Our target is a conserved protein of unknown function, with a DUF2442 domain, from the endosymbiont GvMRE of Glomus versiforme.

Target sequence: MTRLQEVLQSFRQNERIDVLKKIEEITSGAGKISIVNLVVGEEKITAQLNDGRELSIPIDWFAKWGIENATTDKLKKYEIWEGEEIYFPDLDEVLGIEKFTDGFDAPCE

Starting nanobody, numbered sequentially along the chain: EVQLQASGGGFVQPGGSLRLSCAASGYTLSDYPVGWFRQAPGKEREFVSAIGSGSGSRTYYADSVKGRFTISRDNSKNTVYLQMNSLRAEDTATYYCAPASGNYGGSSEVNYGYWGQGTQVTVSS

The predicted pose of the binder on its target:
Amino acid sequence: MTRLQEVLQSFRQNERIDVLKKIEEITSGAGKISIVNLVVGEEKITAQLNDGRELSIPIDWFAKWGIENATTDKLKKYEIWEGEEIYFPDLDEVLGIEKFTDGFDAPCE
Amino acid sequence: EVQLQASGGGFVQPGGSLRLSCAASGYTLSDYPVGWFRQAPGKEREFVSAIGSGSGSRTYYADSVKGRFTISRDNSKNTVYLQMNSLRAEDTATYYCAPASGNYGGSSEVNYGYWGQGTQVTVSS
């Protein structure tokens, strides 16, 4: 804790907000399992969870769900909402955390 | 120069309506989630509502405003709106809008970047 305030003061506002968000997610890790980040690879996307796990799913699941044109460029444009869902604005589609934790047939909530 | 300006506040009686606007210049607001927060004197800033980037089909509301407030966006005008209906005295506050500073949306204040000047809403009984 002694250096946290010094680090936050040295960051630009946007970088400081990112650091604070990561700290908040770590300190709230005793709560619900949440998505803290998404990594978009060529064949898989990987959710990084607040409990330290990394869970991957194949990108071709999007086509199997009937979501066409889920290219990596479109998937790299995403928003994580409340740690529970990922919104892809170029697809106008939402992917819930349950698809990573429970698999392809997990019911949308 | 990049600017984000909240406007549309005013005085209204309980049960009345106001429409707030959050207009951007110098950047494309549709690339970001946008949040509305409010702060009454002596209180901490609190979440009101947020809208996702793009079409704005992704929306979030604080429980205290659900069913009374509606967030929307008009990307052709580079503007986000907050329609406030059935206003109450406890809605009296300065209202601020801010774009997300990254790719995280929702109710957490840390998701949002620059906070410009707000617009005052006063609901007087």

Every structure and outcome here is computed, and none rests on a binding measurement.

## Round 1: position 101

We begin in the binder's CDR3 loop, with lysine in place of Ser101. Predicted affinity is essentially unchanged. Neither the serine nor the lysine makes lasting contact with the target, so the added positive charge apparently has nothing to work with. The starting design remains our template, the best design so far and the one we build on.

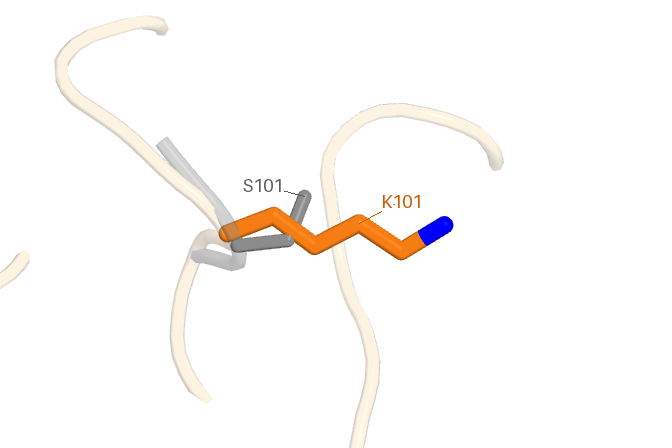
Lysine in place of Ser101, with the old binder laid onto the new pose and no target residue near enough to draw; close-ups show the old side chain in gray, the new in orange and target residues in blue. Here and below, any dashes link polar atoms that lie close in one sampled model; only those that persist from model to model count as bonds in the text.

## Round 2: position 104

Staying in CDR3, we put lysine in place of Tyr104, and predicted affinity increases. The tyrosine hydrogen-bonds to the backbone of the target's Val36 and rests against Val36 and Ile80. Lysine keeps the hydrogen bond but gives up the packing. The pose also shifts, and the binder's Gly105 loses its backbone hydrogen bond to the target's Glu82.

A positive charge may suit this acidic target, but these contacts do not explain the gain. The Lys104 design becomes the template.

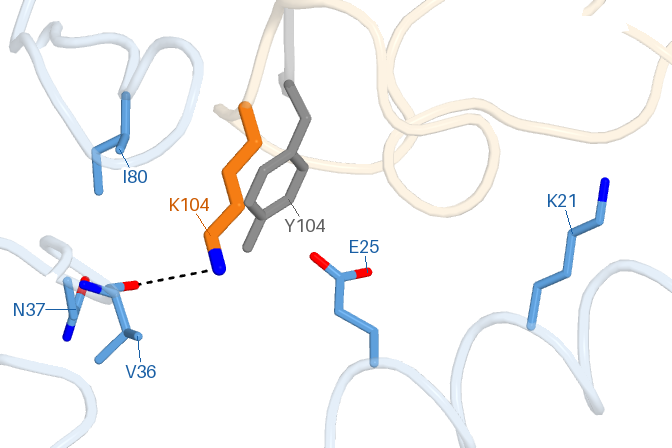
Lysine in place of Tyr104, with the target's Lys21, Glu25, Val36, Asn37 and Ile80.

## Round 3: position 53

Over in CDR2, threonine in place of Ser53 underperforms the template in silico. Serine holds the target's Glu79 through both its backbone and its hydroxyl. Threonine does the same and adds packing against that glutamate.

Elsewhere, the binder's Lys104 picks up packing on Val36 and Gly105 recovers its bond to Glu82, while Arg58 comes off the target's Trp81. Perhaps even an extra methyl group is awkward here and nudges the loop. We keep serine.

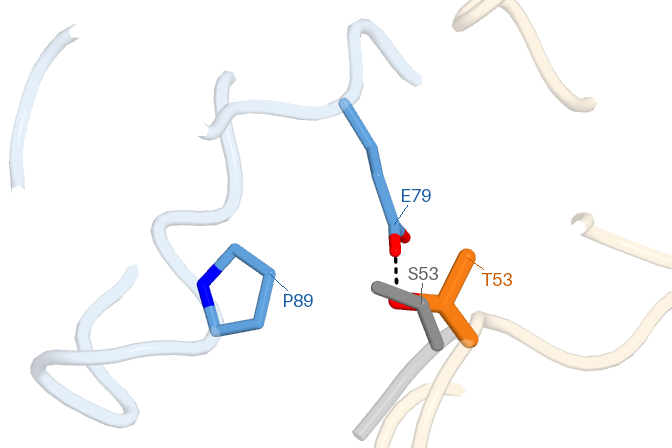
Threonine in place of Ser53, beside the target's Glu79 and Pro89.

## Round 4: position 52

Next door, we try aspartate in place of Gly52. Predicted affinity decreases sharply. The glycine only grazes the target's Glu79 and Trp81, and with aspartate there is no reliable pose to inspect. A likely reading is that the replacement pushes a side chain into a tight space and brings a negative charge toward Glu79. Glycine stays.

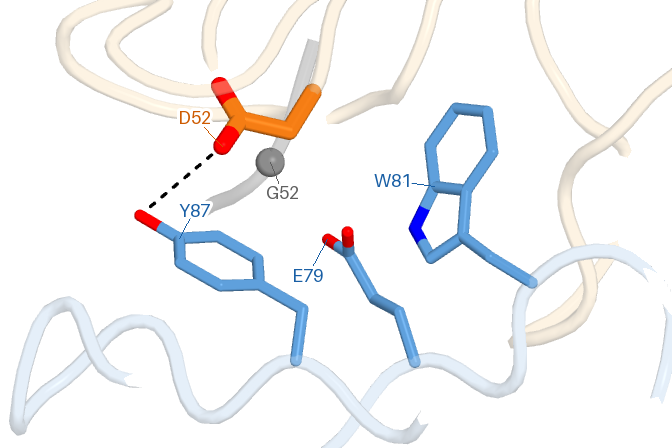
Aspartate in place of Gly52, with the target's Glu79, Trp81 and Tyr87.

## Round 5: position 107

Back in CDR3, with threonine in place of Ser107, predicted affinity decreases. Serine hydrogen-bonds to the target's Glu82 through backbone and side chain, whereas threonine retains only the backbone bond. The binder's Gly105 regains its bond to Glu82, but Arg58 loses its packing on Trp81, and Tyr60 its packing on Glu82.

So having a hydroxyl is not enough; presumably it must also point the right way. The template is unchanged.

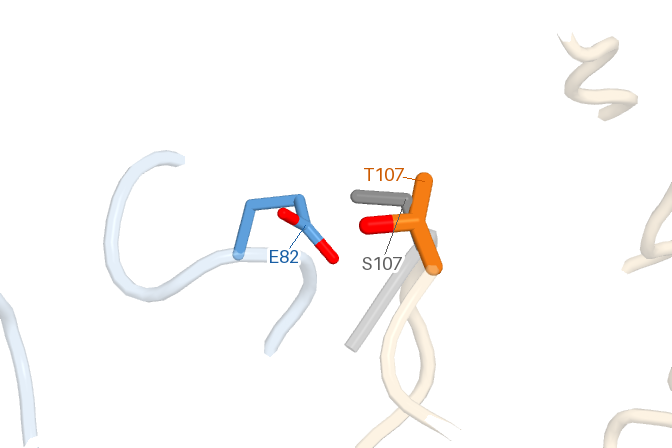
Threonine in place of Ser107, next to the target's Glu82.

## Round 6: position 110

Further along CDR3, tyrosine in place of Val110 performs on a par with the template in silico. Valine lies against the target's Lys21 and Lys22. Tyrosine instead lies against Asp18, Val19 and Lys22, and hydrogen-bonds to the backbone of Asp18. This patch seems to accept either side chain, with the new contacts making up for the old. Valine is retained.

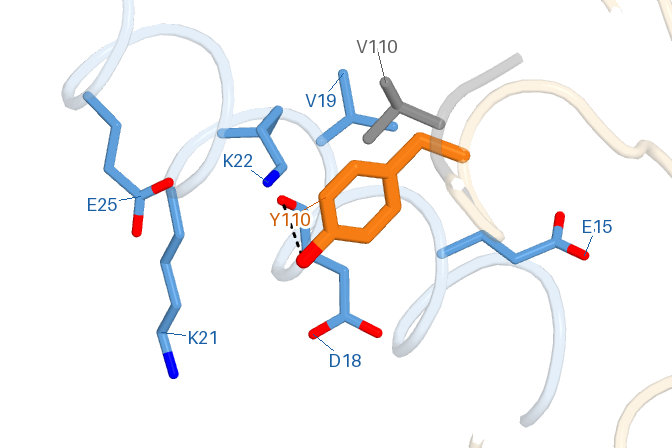
Tyrosine in place of Val110, with the target's Glu15, Asp18, Val19, Lys21, Lys22 and Glu25.

## Round 7: position 101

Now we put asparagine in place of Ser101, and predicted affinity holds steady. Like serine and lysine, asparagine finds no stable partner on the target. This part of CDR3 appears to contribute little directly, at least with these polar side chains, and we leave it as serine.

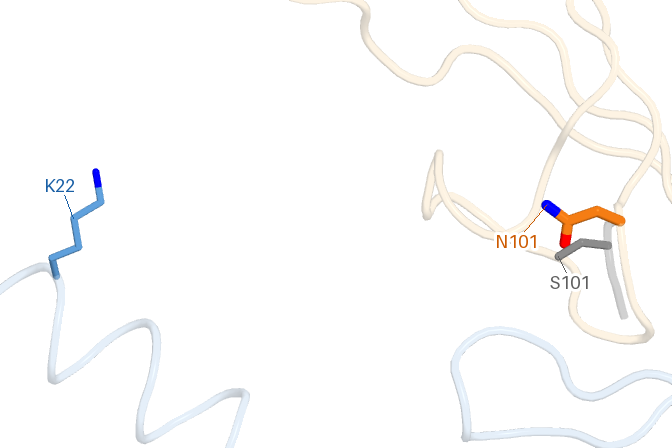
Asparagine in place of Ser101, with the target's Lys22.

## Round 8: position 103

Tryptophan in place of Asn103, also in CDR3, underperforms by a wide margin in silico. The asparagine nestles against the target's Tyr78 while its backbone pairs with that of Ile80. Tryptophan preserves the backbone bond, but the Tyr78 contact disappears and the pose moves.

You might expect a large ring to stack well on a tyrosine. Here it probably cannot fit without displacing the binder, and we do not take it forward.

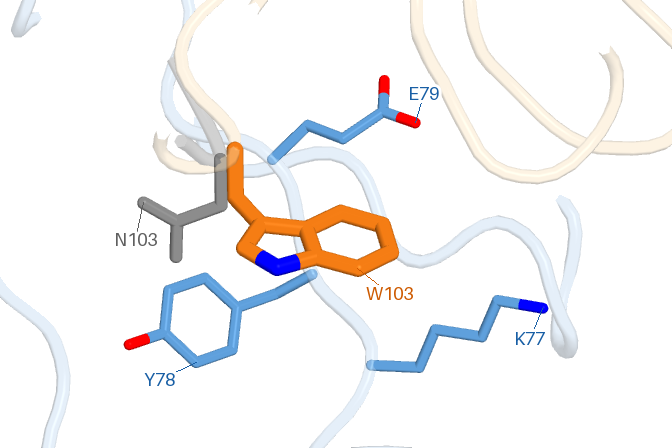
Tryptophan in place of Asn103, with the target's Lys77, Tyr78 and Glu79.

## Round 9: position 103

What about glycine in place of Asn103? Predicted affinity decreases, though less than with tryptophan. Again the backbone bond to the target's Ile80 survives and the packing on Tyr78 goes. Glycine cannot crowd anything, so the inference is that the asparagine side chain does useful work, touching the target or steadying the loop. Asparagine stays.

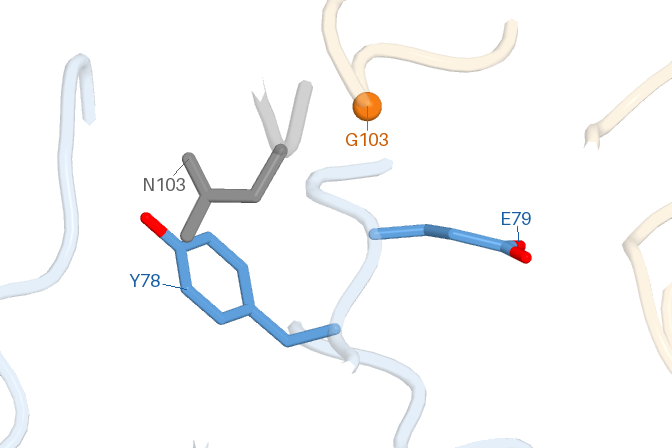
Glycine in place of Asn103, beside the target's Tyr78 and Glu79.

## Round 10: position 53

In CDR2, asparagine in place of Ser53 brings a large decrease in predicted affinity. Where serine makes well-defined hydrogen bonds to the target's Glu79, this variant yields no trustworthy complex. Asparagine can donate hydrogen bonds too, but it is longer and wider. Together with threonine, it suggests a site sized for serine, which we keep.

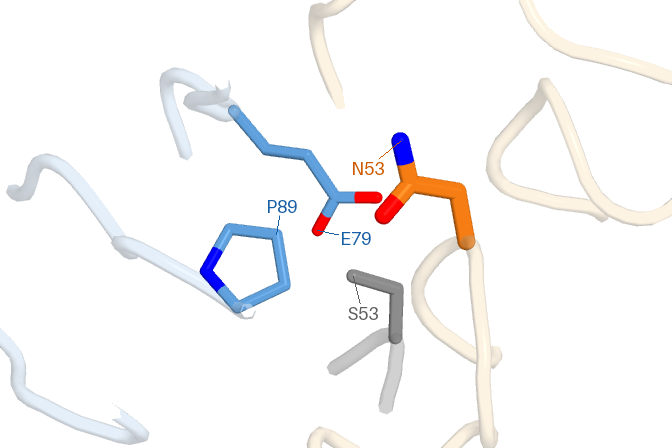
Asparagine in place of Ser53, with the target's Glu79 and Pro89.

## Round 11: position 106

We turn to leucine in place of Gly106, in CDR3. The variant underperforms heavily in silico. Glycine just brushes the target's Trp81 and Glu82, and with leucine the binder finds no convincing pose. A light contact need not mean spare room: the loop may pass too close for a side chain, or need a backbone shape that glycine adopts most easily. The template stands.

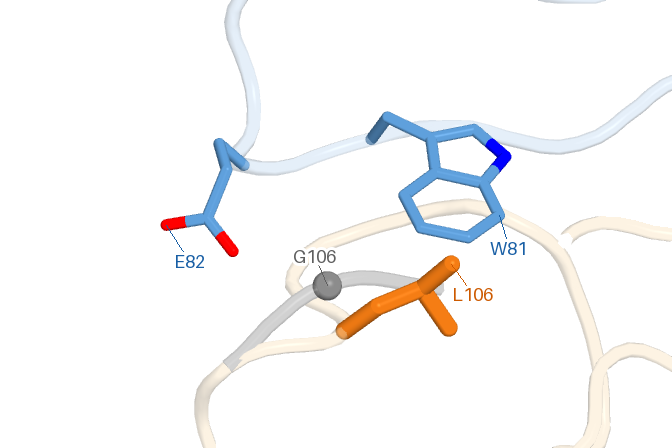
Leucine in place of Gly106, with the variant laid onto the earlier design's pose, beside the target's Trp81 and Glu82.

## Round 12: position 107

With tyrosine in place of Ser107, the design underperforms in silico. The backbone bond to the target's Glu82 remains, but packing replaces serine's side-chain hydrogen bond, and the pose shifts. The binder's Gly105 bonds to Glu82 again, while its Glu109 and Val110 reach the target's Ile17 and Leu20, respectively.

As with threonine, though, Arg58 loses its packing on Trp81 and Tyr60 its packing on Glu82. These shared losses seem to outweigh the gains, and serine stays.

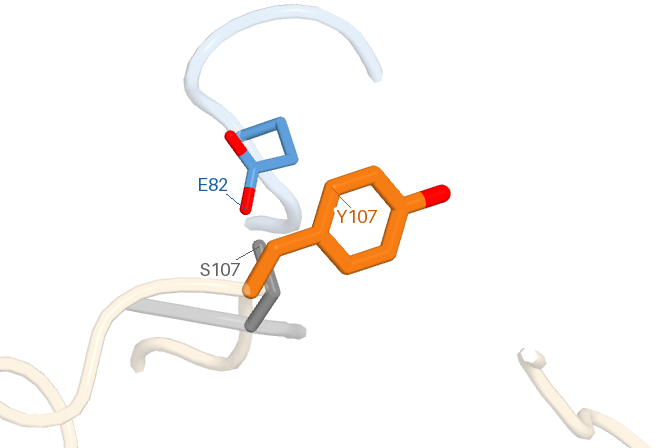
Tyrosine in place of Ser107, next to the target's Glu82.

## Round 13: position 106

Here we have aspartate in place of Gly106, and predicted affinity decreases steeply. Where glycine hardly meets the target, aspartate presses against its Glu82, bringing negative charges together. Repulsion is a plausible cost. But uncharged leucine fares badly too, so the common problem is probably the loss of glycine's small size or flexibility. We keep Gly106.

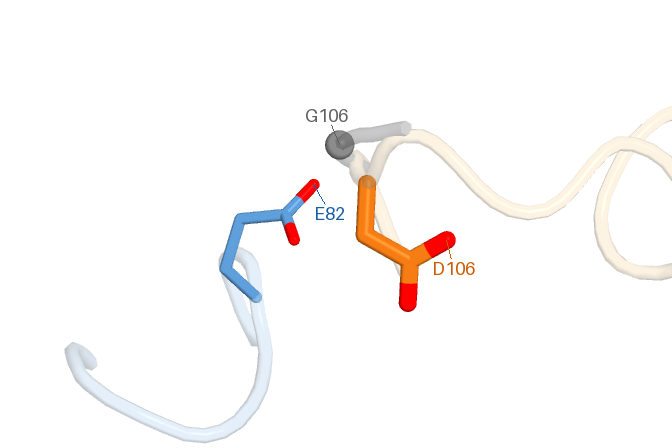
Aspartate in place of Gly106, with the old binder laid onto the new pose, beside the target's Glu82.

## Round 14: position 33

Moving to CDR1, alanine in place of Pro33 outperforms the template in silico. Proline sits against the target's Glu79 and Trp81, while alanine only skims them. The gains appear in CDR2, where the backbone of Ser53 now bonds to the target's Tyr87, and Ser55 bonds to Asp92. In exchange, the binder's Ser57 loses its bond to Tyr87, and Asn103 its packing on Tyr78.

Removing the rigid proline ring may let the neighbouring loop settle more comfortably. Ala33 joins Lys104 in the template.

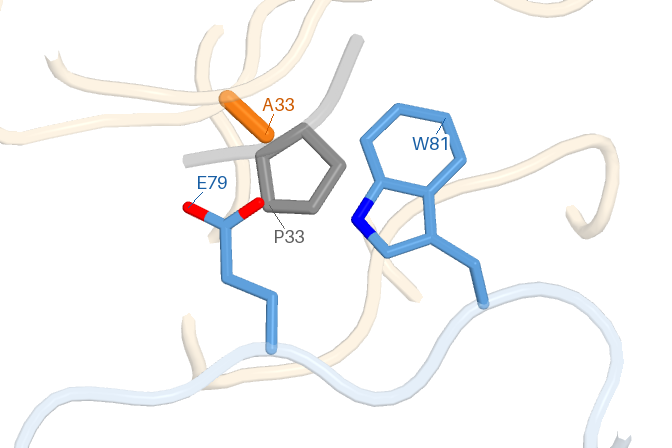
Alanine in place of Pro33, with the target's Glu79 and Trp81.

## Round 15: position 103

Leucine in place of Asn103 causes a large decrease in predicted affinity. In the current template, this CDR3 asparagine hydrogen-bonds to the target's Tyr78 and pairs its backbone with Ile80. With leucine, no dependable pose emerges.

Leucine is close to asparagine in size, but its side chain cannot hydrogen-bond. Taken with tryptophan and glycine, that points to a need for something both compact and polar. Asparagine remains.

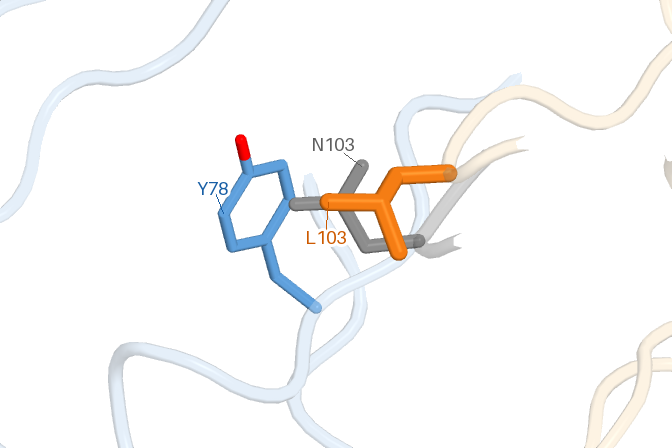
Leucine in place of Asn103, beside the target's Tyr78.

## Round 16: position 55

For asparagine in place of Ser55, in CDR2, predicted affinity stays about level. Serine's hydrogen bond to the target's Asp92 is lost, the pose shifts, and asparagine makes only glancing contact with Tyr87. That bond therefore looks dispensable, and is unlikely by itself to explain the benefit of Ala33. With nothing gained, we retain serine.

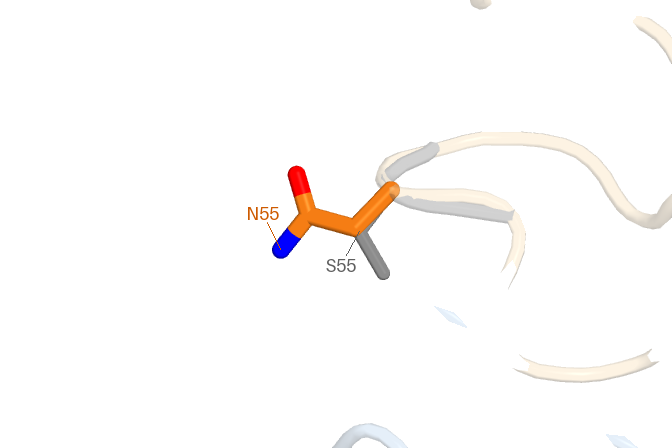
Asparagine in place of Ser55, with the old binder laid onto the new pose and no target residue near enough to draw.

## Round 17: position 58

Still in CDR2, we put tyrosine in place of Arg58. Predicted affinity increases. Arginine lies against the target's Trp81 and Tyr87 and forms a salt bridge with Glu85. Tyrosine keeps that packing, extends it to Val94, and meets Glu85 with a hydrogen bond. The binder's Ala33 also settles onto Trp81, and Asn103 packs against Tyr78 again.

The ring probably suits this aromatic, hydrophobic patch better, while the hydroxyl still gives the glutamate a partner. Tyr58 enters the template.

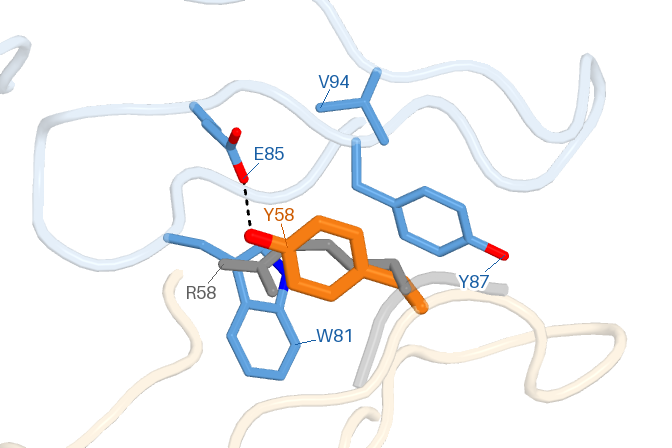
Tyrosine in place of Arg58, with the target's Trp81, Glu85, Tyr87 and Val94.

## Round 18: position 53

Tyrosine in place of Ser53 underperforms markedly in silico. The ring packs against the target's Glu79 and Pro89, and the backbone bond to Glu79 survives. But the side-chain bond to Glu79 and the backbone bond to Tyr87 both go. The binder's Ser55 also lets go of Asp92, and Asn103 loses its packing on Tyr78.

As with threonine and asparagine, extra bulk seems to unsettle this part of CDR2. Serine stays.

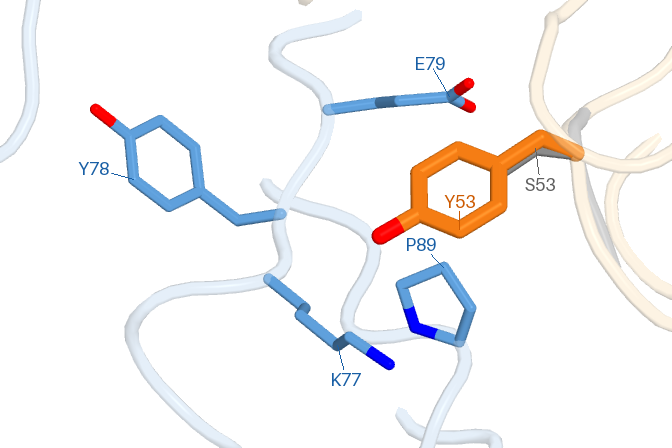
Tyrosine in place of Ser53, with the old binder laid onto the new pose, beside the target's Lys77, Tyr78, Glu79 and Pro89.

## What this target wants

The best design overall comes from round 17 and carries Ala33, Tyr58 and Lys104. It far outperforms the starting nanobody in silico, and its interface is predicted with confidence.

Final sequence: EVQLQASGGGFVQPGGSLRLSCAASGYTLSDYAVGWFRQAPGKEREFVSAIGSGSGSYTYYADSVKGRFTISRDNSKNTVYLQMNSLRAEDTATYYCAPASGNKGGSSEVNYGYWGQGTQVTVSS

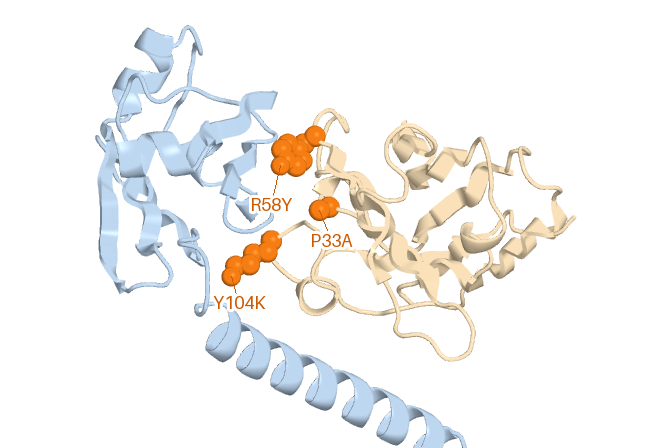
The whole final complex, with the target in pale blue, the binder in pale orange and the side chains that differ from the start as orange spheres.

The modelled interface centres on the target's stretch from Tyr78 to Glu82. The binder's Ala33, Ala50, Tyr58 and framework Tyr60 gather around Trp81. Here the predictions favor alanine over proline at 33, and tyrosine at 58, where it can cover hydrophobic surface and still hydrogen-bond to Glu85.

Around that centre, they favor small polar side chains on the binder: serine at 53 for the target's Glu79, serine at 107 for Glu82, and asparagine at 103 for Tyr78. The backbones of Asn103 and Gly105 pair with Ile80, and the serines at 55 and 57 reach Asp92. Lysine is preferred to tyrosine at 104, although it shows no steady contact in the final complex and the reason remains open. Binder positions 55, 101 and 110 tolerate the replacements tried.

Finally, the predictions argue against enlarging the serines at 53 and 107, giving up the asparagine at 103, or adding side chains to the glycines at 52 and 106, where an acidic one would also face a target glutamate. They favor a close fit with well-placed hydrogen bonds over extra contact alone.